Target, a HicB family antitoxin from a Cyanophyceae toxin-antitoxin system: MTLIANYVKRYSYLVEYSTEDEAYLARCVELGIVAHGETQEEALAAIKTATKVHLQMLKEDSEPLPEPLSLQRFSGKLNLRMSPEKHREIVLRAKALGVSINYYINSRL

Starting design, a 69-residue minibinder: SEKEELIEKYERFSRKYKKKGMRELLGLLIRKSTGEIVFVANKNSDTPKIPKKFPKKYVIKFFAFLLLQ

The two are predicted to dock like this:
């Protein structure tokens, strides 16, 4: 199995019906590219073809291939920035419920 | 700008591999309202087929593709 084939099989794909397009759309999450199909299966096949082409293009341009999300490690820690008004809202709501800000944010996701 | 750069890369890549006898495997569509890039492919044809509804919503471009072995 080729290098590109290994990346394609490990990337994350989302398939959904688009009422606007009256068709299925598949998205490769790591690459941010989208493909169309008349069925879920066709959309998935199309996005895998488009993914192969995209990765071939990156390889030939000597650009790194994005790492599959499934292989990445996440600490669960992040720095969050927001408007002062949203920050005030979150503090107020967490206090009203008697929970931590972290707990409140996680409950609303 | 990032989307324009990406489109230019696809065009350059396509021309690099567009030779006599190569099949076009992908059509690139650009949604007029958002600029979103959407691919179409044919599994059994020499050219991608685009649904009749799409020309109203998309700018249509076609790319030759290198056949992967």
């Amino acid at each position: 199995m080729t290098l590109i084939a290994n990346y394609v099989k490990r990337y994350s794909y989302l398939v959904e019906y688009s009422t606007e397009d009256e068709a299925y759309l598949a998205r490769c999450v790591e690459l941010g590219i989208v493909a169309h199909g008349e069925t879920q299966e066709e959309a998935l096949a199309a996005i895998k073809t488009a993914t192969k082409v995209h990765l071939q293009m990156l390889k030939e341009d000597s650009e790194p291939l994005p790492e599959p999300l499934s292989l990445q490690r996440f600490s669960g820690k992040l720095n969050l920035r927001m408007s002062p008004e949203k920050h005030r809202e979150i503090v107020l709501r967490a206090k009203a419920l008697g929970v931590s800000i972290n707990y409140y944010i996680n409950s609303r996701l | 700008s990032e989307k324009e750069e990406l489109i230019e890369k696809y065009e350059r890549f396509s021309r690099k591999y567009k030779k006599k006898g190569m099949r076009e495997l992908l059509g690139l569509l650009i949604r007029k309202s958002t600029g979103e890039i959407v691919f179409v492919a044919n599994k059994n044809s020499d050219t991608p087929k685009i649904p009749k509804k799409f020309p109203k919503k998309y700018v249509i471009k076609f790319f030759a593709f290198l056949l992967l072995q």

The site combined an exposed strand edge with a neighboring helix. The binder's second strand paired with target V34 and H36 through backbone hydrogen bonds, while binder side chains covered target A46, A50, V53 and M57 along the helix. Acidic target patches flanked this core: E20, D21 and E22 on one side, E60, D61 and E63 on the other. All structures and shifts in binding described here were computed, and none was checked by experiment.

The first variant made the change F39L in the binder's second strand, where phenylalanine had rested against target I33, A35 and A50. It underperformed the starting design in silico. Leucine kept the backbone pairing but no longer reached target A35, suggesting that it filled the space between strand and helix less well. The starting design remained the baseline.

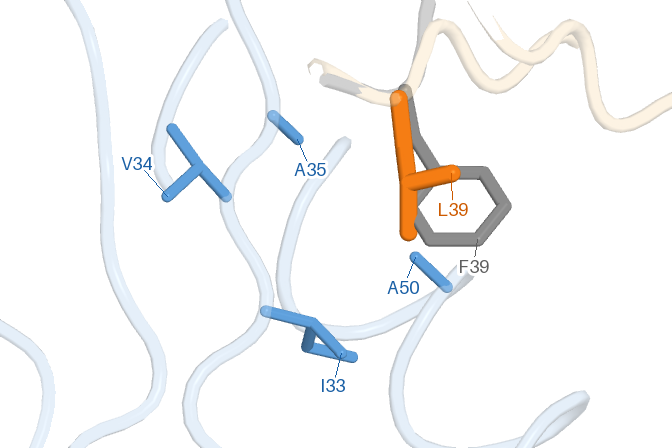
Binder F39L beside target I33, V34, A35 and A50, with the old side chain gray, the new one orange and target residues blue. Here and below, any dashes link polar atoms that lie close in one sampled model; the discussion ignores those that don't recur across predictions.

Next came F13H/E24V/K53R. On the binder's helix, F13 had covered target V53, Q56, M57 and E60; binder E24 had no stable partner, and loop residue K53 formed a salt bridge with target E22. The predicted effect was positive, and this became the baseline. H13 hydrogen-bonded to target E60 and D61, V24 grazed target T49 and V53, and R53 kept the bridge while adding hydrogen bonds to the backbone of target D21 and E22. Donors plausibly suited both acidic patches, though no single change could be credited.

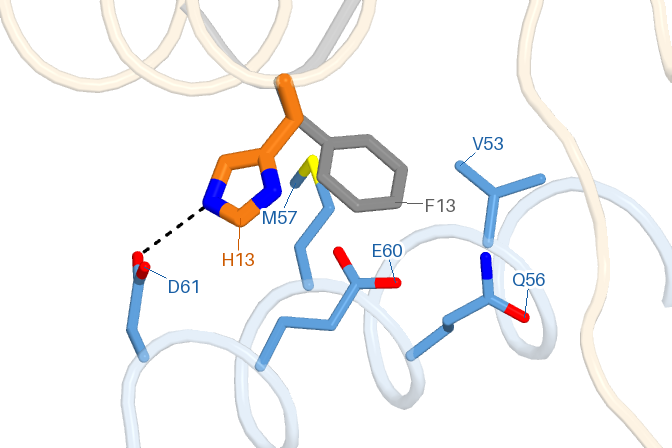
Binder F13H with target V53, Q56, M57, E60 and D61.

K3A/A41V/Q69N altered a helix lysine with no lasting target contact, a loop alanine lying against target A46 and T49, and the terminal glutamine, which brushed target T2. The set was predicted to be harmful and was dropped. V41 kept the same neighbors, while binder R53 traded its salt bridge from target E22 to E38. Valine may have crowded the target helix, but the changes were not separated.

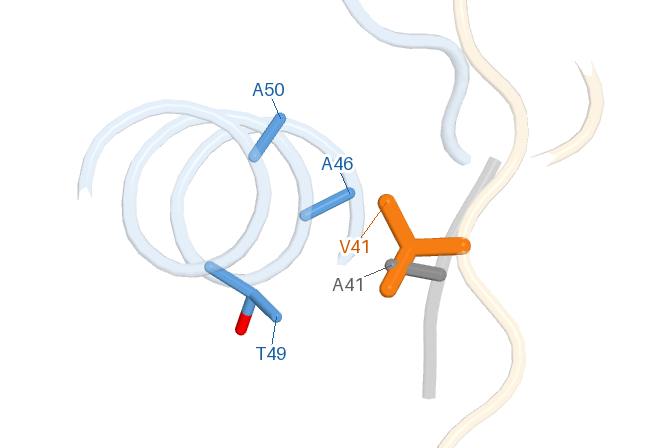
Binder A41V with target A46, T49 and A50.

V40S replaced a second-strand valine that leaned on target H36. This variant outperformed the baseline in silico and was carried forward. Serine preserved the contact and added a hydrogen bond to that histidine, probably a better use of a polar neighbor than valine's methyl groups allowed.

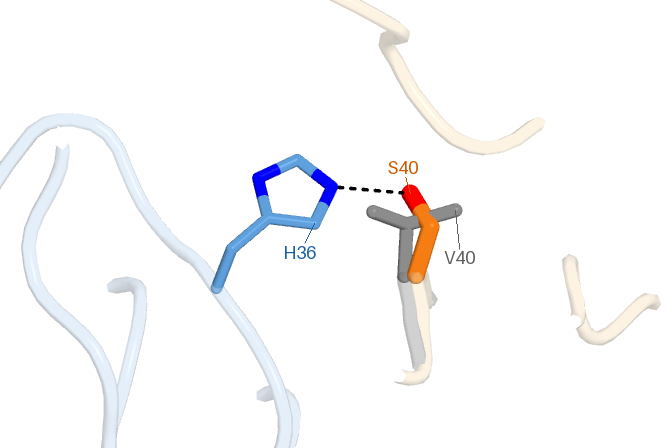
Binder V40S with target H36.

In L29E/F39Y/N42S, the binder's L29 had only skimmed target H36, F39 had nestled among target I33, V34, A35 and A50, and N42 had no regular partner. The predicted effect was strongly negative. Tyrosine kept the ring's contacts, but binder K43 ended up near the like-charged target K52, and binder Y10 and Y58 lost some packing. A hydroxyl in a nonpolar pocket could have been costly, as could the new charge at position 29.

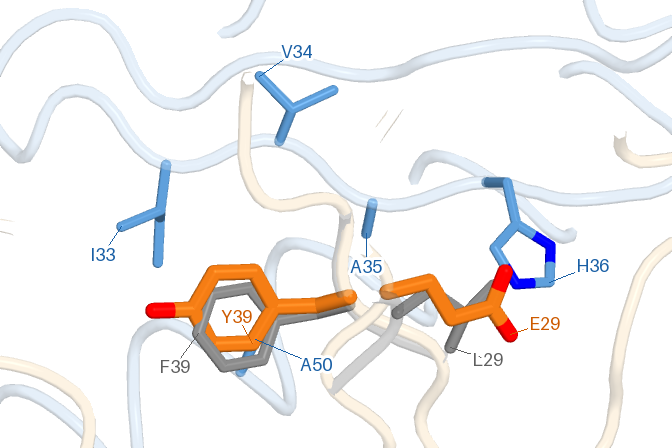
Binder F39Y and L29E with target I33, V34, A35, H36 and A50.

K9G/Q69K removed a helix lysine that lay on target M57 and bridged to D61 and E63, and changed the terminal residue near target T2. It underperformed badly in silico. No reliable bound arrangement emerged, so new contacts could not be read. Lost charge pairing and glycine's tendency to loosen helices were both plausible causes.

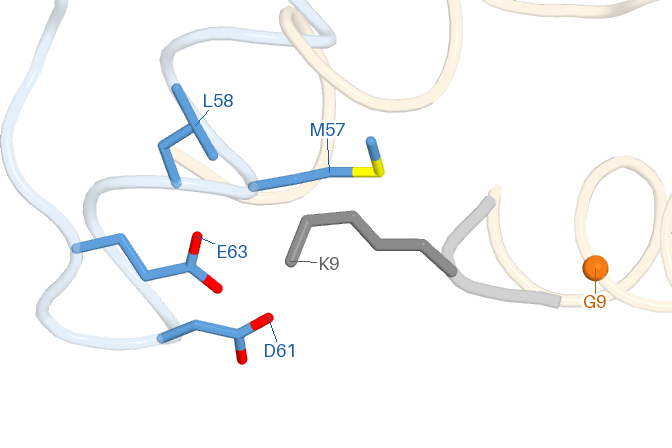
Binder K9G, laid onto the earlier design's pose, with target M57, L58, D61 and E63.

H13L/L29A exchanged the histidine that hydrogen-bonded to target E60 and D61 and shortened the first-strand leucine near target H36. The pair was predicted to be very harmful, and the binder could not be placed with confidence. Leucine's side chain offered the acids no hydrogen bonds, while alanine at position 29 may have weakened the binder's own packing.

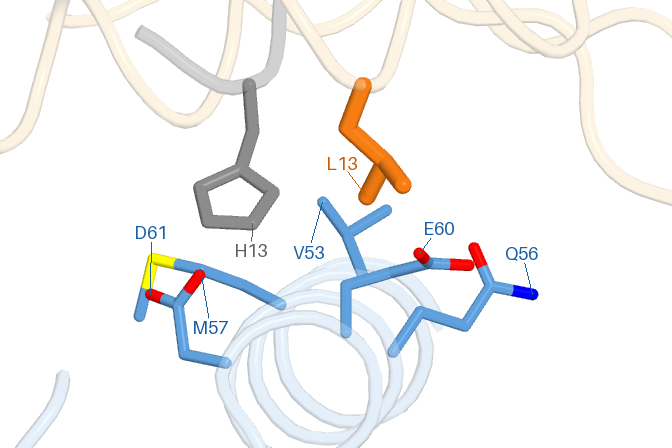
Binder H13L with target V53, Q56, M57, E60 and D61.

F39L/F54L replaced the ring in the pocket by target A35 and A50, along with a loop ring resting on target D21 and H36. The computed result fell far below the baseline. L39 no longer met target A50, and L54 lost target H36. The smaller side chains seemed to cover the site less completely, consistent with F39L alone.

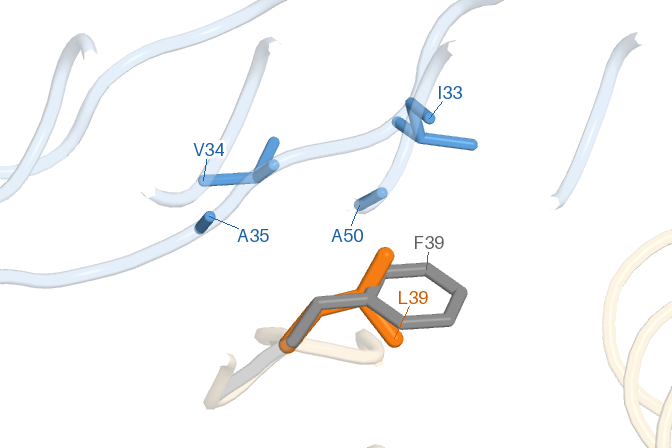
Binder F39L with target I33, V34, A35 and A50.

G27A added a methyl group in the binder's first strand, where glycine had made no persistent target contact. It was predicted to be harmless but offered no clear gain, so it was not kept. Alanine did not engage the target either, which probably accounted for the indifference.

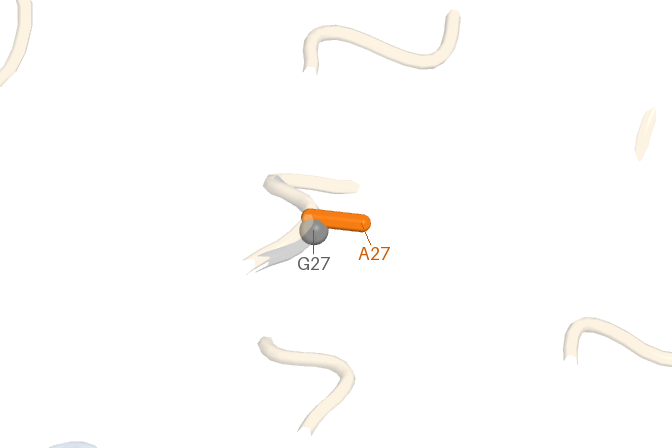
Binder G27A, with no target residue close enough to be drawn.

R12L/L29N/R31A changed the binder arginines that formed salt bridges to target D61 (from R12) and to target E20 and D21 (from R31), plus the leucine near target H36. The predicted effect was large and negative. L12 and N29 had no stable partners, and A31 only grazed target D21. Binder K32 and S33 picked up hydrogen bonds to that aspartate, apparently too little to offset the combined losses, which included charge pairing at both ends of the site.

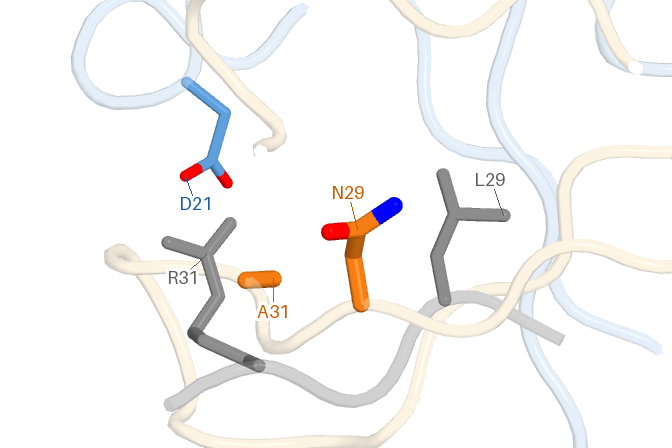
Binder R31A and L29N with target D21, the old binder laid onto the new pose.

K9D/K49R/Q69M reversed the charge of the lysine paired with target D61 and E63, and altered loop residues in slight contact with target H36 and T2. In silico it greatly underperformed, yielding no trustworthy model of the complex. An aspartate facing an acidic patch would be expected to repel it, although the other changes may have contributed.

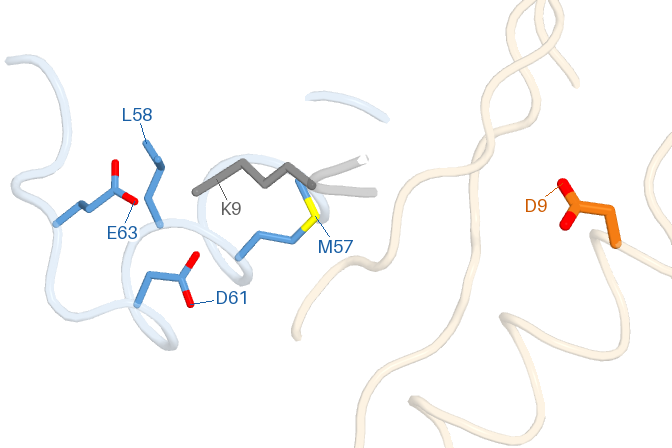
Binder K9D, laid onto the earlier design's pose, with target M57, L58, D61 and E63.

K49L changed only the loop lysine at the fringe of target H36. It was predicted to be harmful. Leucine remained just as peripheral, and binder Y58 stopped packing against target D21. The contacts at position 49 itself did not explain the result.

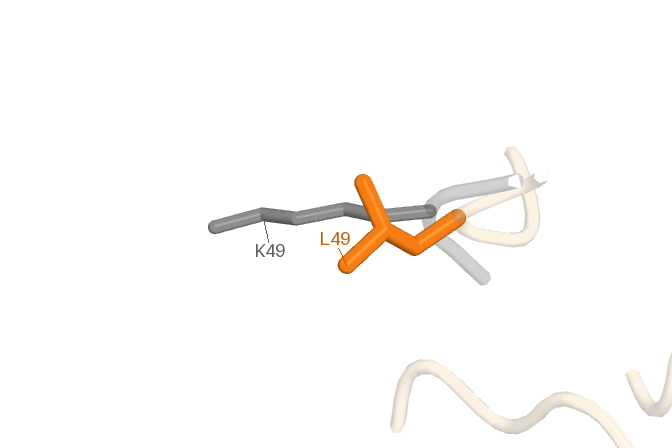
Binder K49L, with no target residue near enough to be drawn.

A41L/F54Y enlarged the alanine against target A46 and T49 and added a hydroxyl to the ring on target D21 and H36. The prediction was sharply negative. L41 kept its neighbors, but binder L26 lost target A50; Y54 hydrogen-bonded to the backbone of target D21 and left H36. Extra bulk at position 41 may have wedged the surfaces apart, with the altered ring contacts another possible cost.

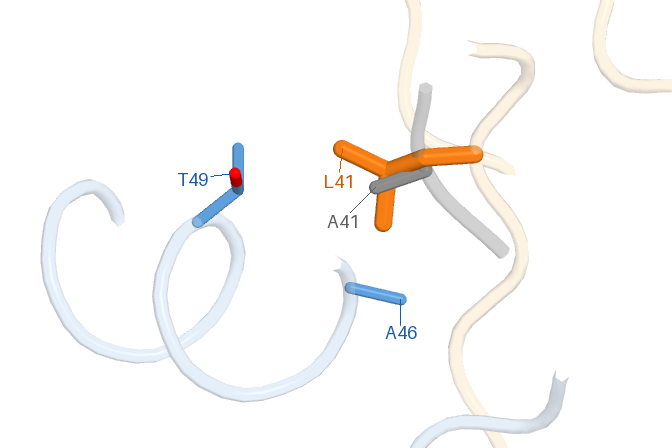
Binder A41L with target A46 and T49.

K9R/P51S swapped the lysine facing target M57, D61 and E63, and a loop proline resting on target H36. This variant underperformed in silico. Arginine reproduced the lysine's contacts, whereas serine lost touch with the target and binder R53 gave up its hydrogen bond to the backbone of target D21. That pattern pointed toward the loop, without proving the arginine neutral.

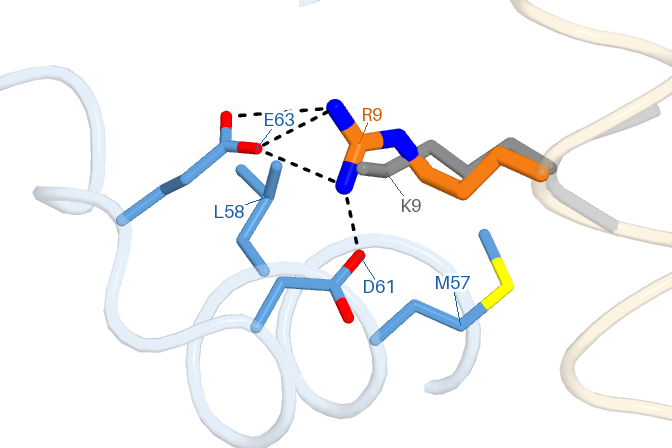
Binder K9R with target M57, L58, D61 and E63.

R53Q neutralized the loop arginine that bridged to target E22 and hydrogen-bonded to the backbone of target D21 and E22. Predicted binding was essentially unchanged, and arginine stayed in the baseline. Glutamine retained only the bond to target D21, suggesting that the contacts with E22 added little.

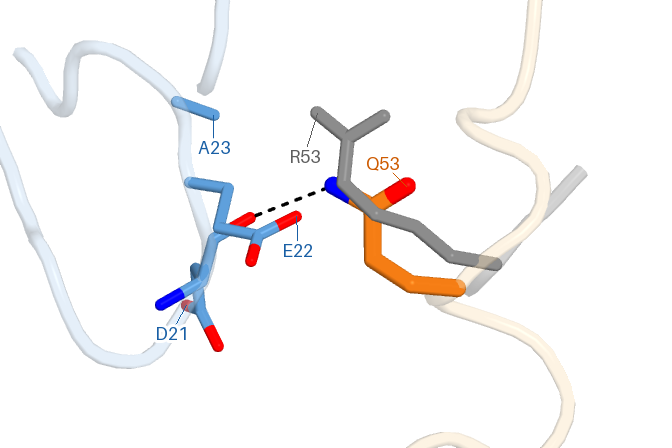
Binder R53Q with target D21, E22 and A23.

Y10F took the hydroxyl from a helix tyrosine that lay against target V53, H54 and M57 and hydrogen-bonded to H54. The change was predicted to be harmless, though it was not adopted. Phenylalanine still touched target H54 and M57, so the ring probably mattered more than the hydrogen bond.

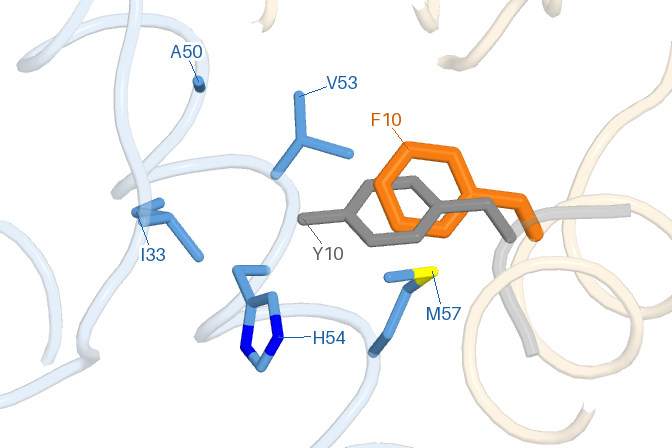
Binder Y10F with target I33, A50, V53, H54 and M57.

I37V/L66I made conservative swaps in the binder's second and third strands. I37 had brushed target V34, and L66 had a backbone hydrogen bond to target Q56. The pair was predicted to be helpful and became the baseline. Both new residues made the same contacts as the old, leaving the gain unexplained; the preference of valine and isoleucine for strands was one possibility.

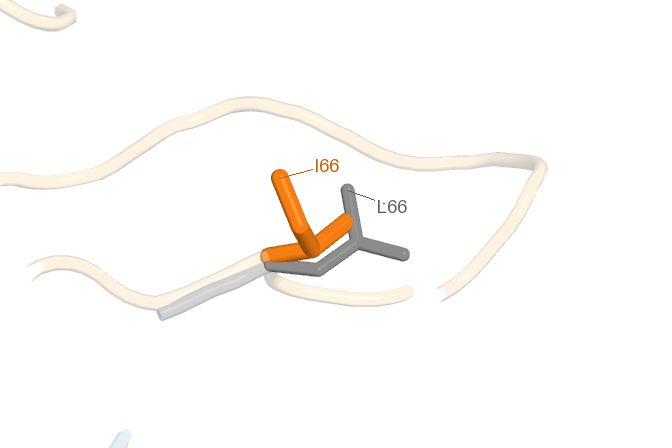
Binder L66I, with no target residue close enough to be drawn.

A41V was then tried alone, at the loop position touching target A46 and T49. Its predicted effect was negative. Valine kept those contacts and some new packing appeared elsewhere, but binder L26 lost target A50, binder L67 lost target Q56, and binder R53 lost its bridge to target E22. Even modest extra bulk here seemed to disturb how the binder sat.

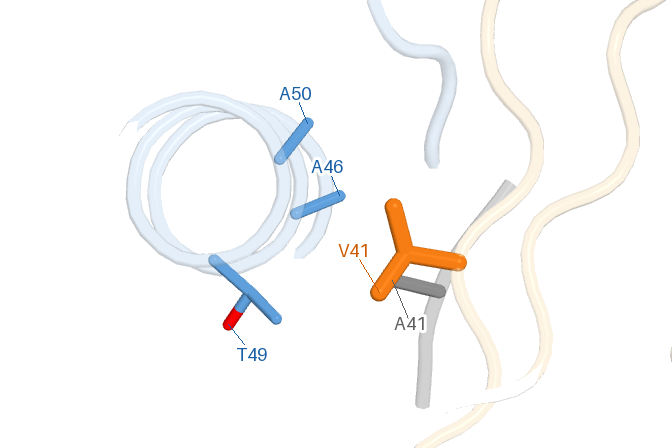
Binder A41V with target A46, T49 and A50.

F39Q/A41V/L68N combined that same alanine change with replacement of the ring among target I33, V34, A35 and A50, and of a tail leucine that packed against and backbone-bonded to target Q56. It underperformed the baseline in silico. Q39 preserved the strand pairing but packed only against target A35, V41 kept its neighbors, and N68 retained just the backbone bond. Lost nonpolar packing may have contributed, though A41V had been unfavorable on its own.

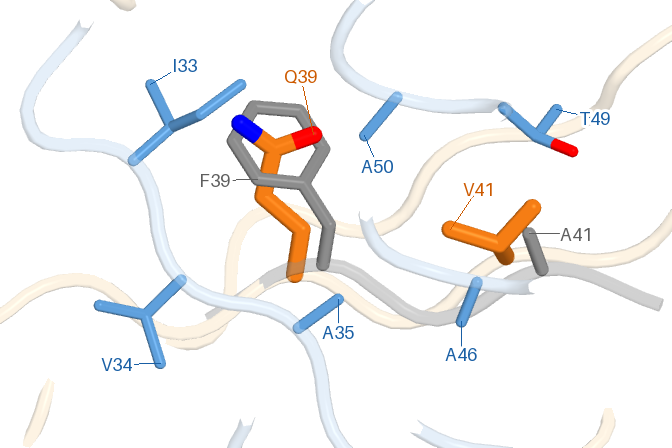
Binder F39Q and A41V with target I33, V34, A35, A46, T49 and A50.

The best design carried F13H/E24V/I37V/V40S/K53R/L66I. It far outperformed the starting design in silico, and its interface was modelled with confidence.

Final design: SEKEELIEKYERHSRKYKKKGMRVLLGLLIRKSTGEVVFSANKNSDTPKIPKRFPKKYVIKFFAFILLQ

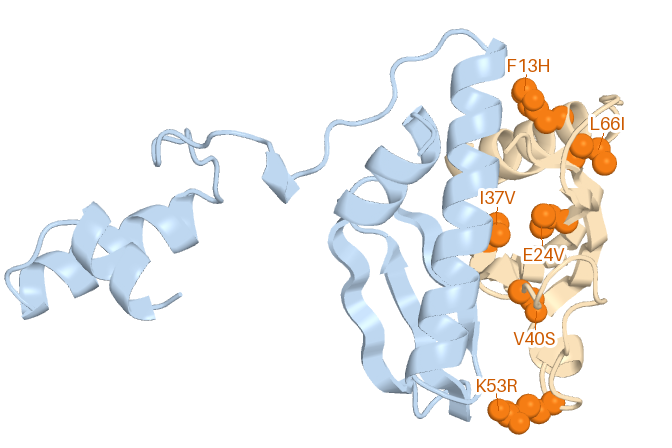
The whole final complex, with the target pale blue, the binder pale orange and side chains that differ from the start as orange spheres.

Against this target, the predictions favored a binder strand paired with target V34 and H36, carrying phenylalanine at position 39 for the nonpolar pocket and serine at 40 to hydrogen-bond with target H36, followed by a small alanine at 41. Along the target helix, they accepted either tyrosine or phenylalanine at binder position 10, and favored designs that met the acidic end with positive charges at 9 and 12 and histidine at 13. Near the other acidic patch, the preferred designs kept binder R31, P51 and F54, with a hydrogen-bond donor at 53 that did not need a charge.

Single changes argued against leucine at binder positions 39 or 49 and valine at 41. Combined changes argued, less directly, against polar groups at 39, leucine at 41, glycine or an acid at 9, and stripping away the charges and donors that faced the target's acidic patches.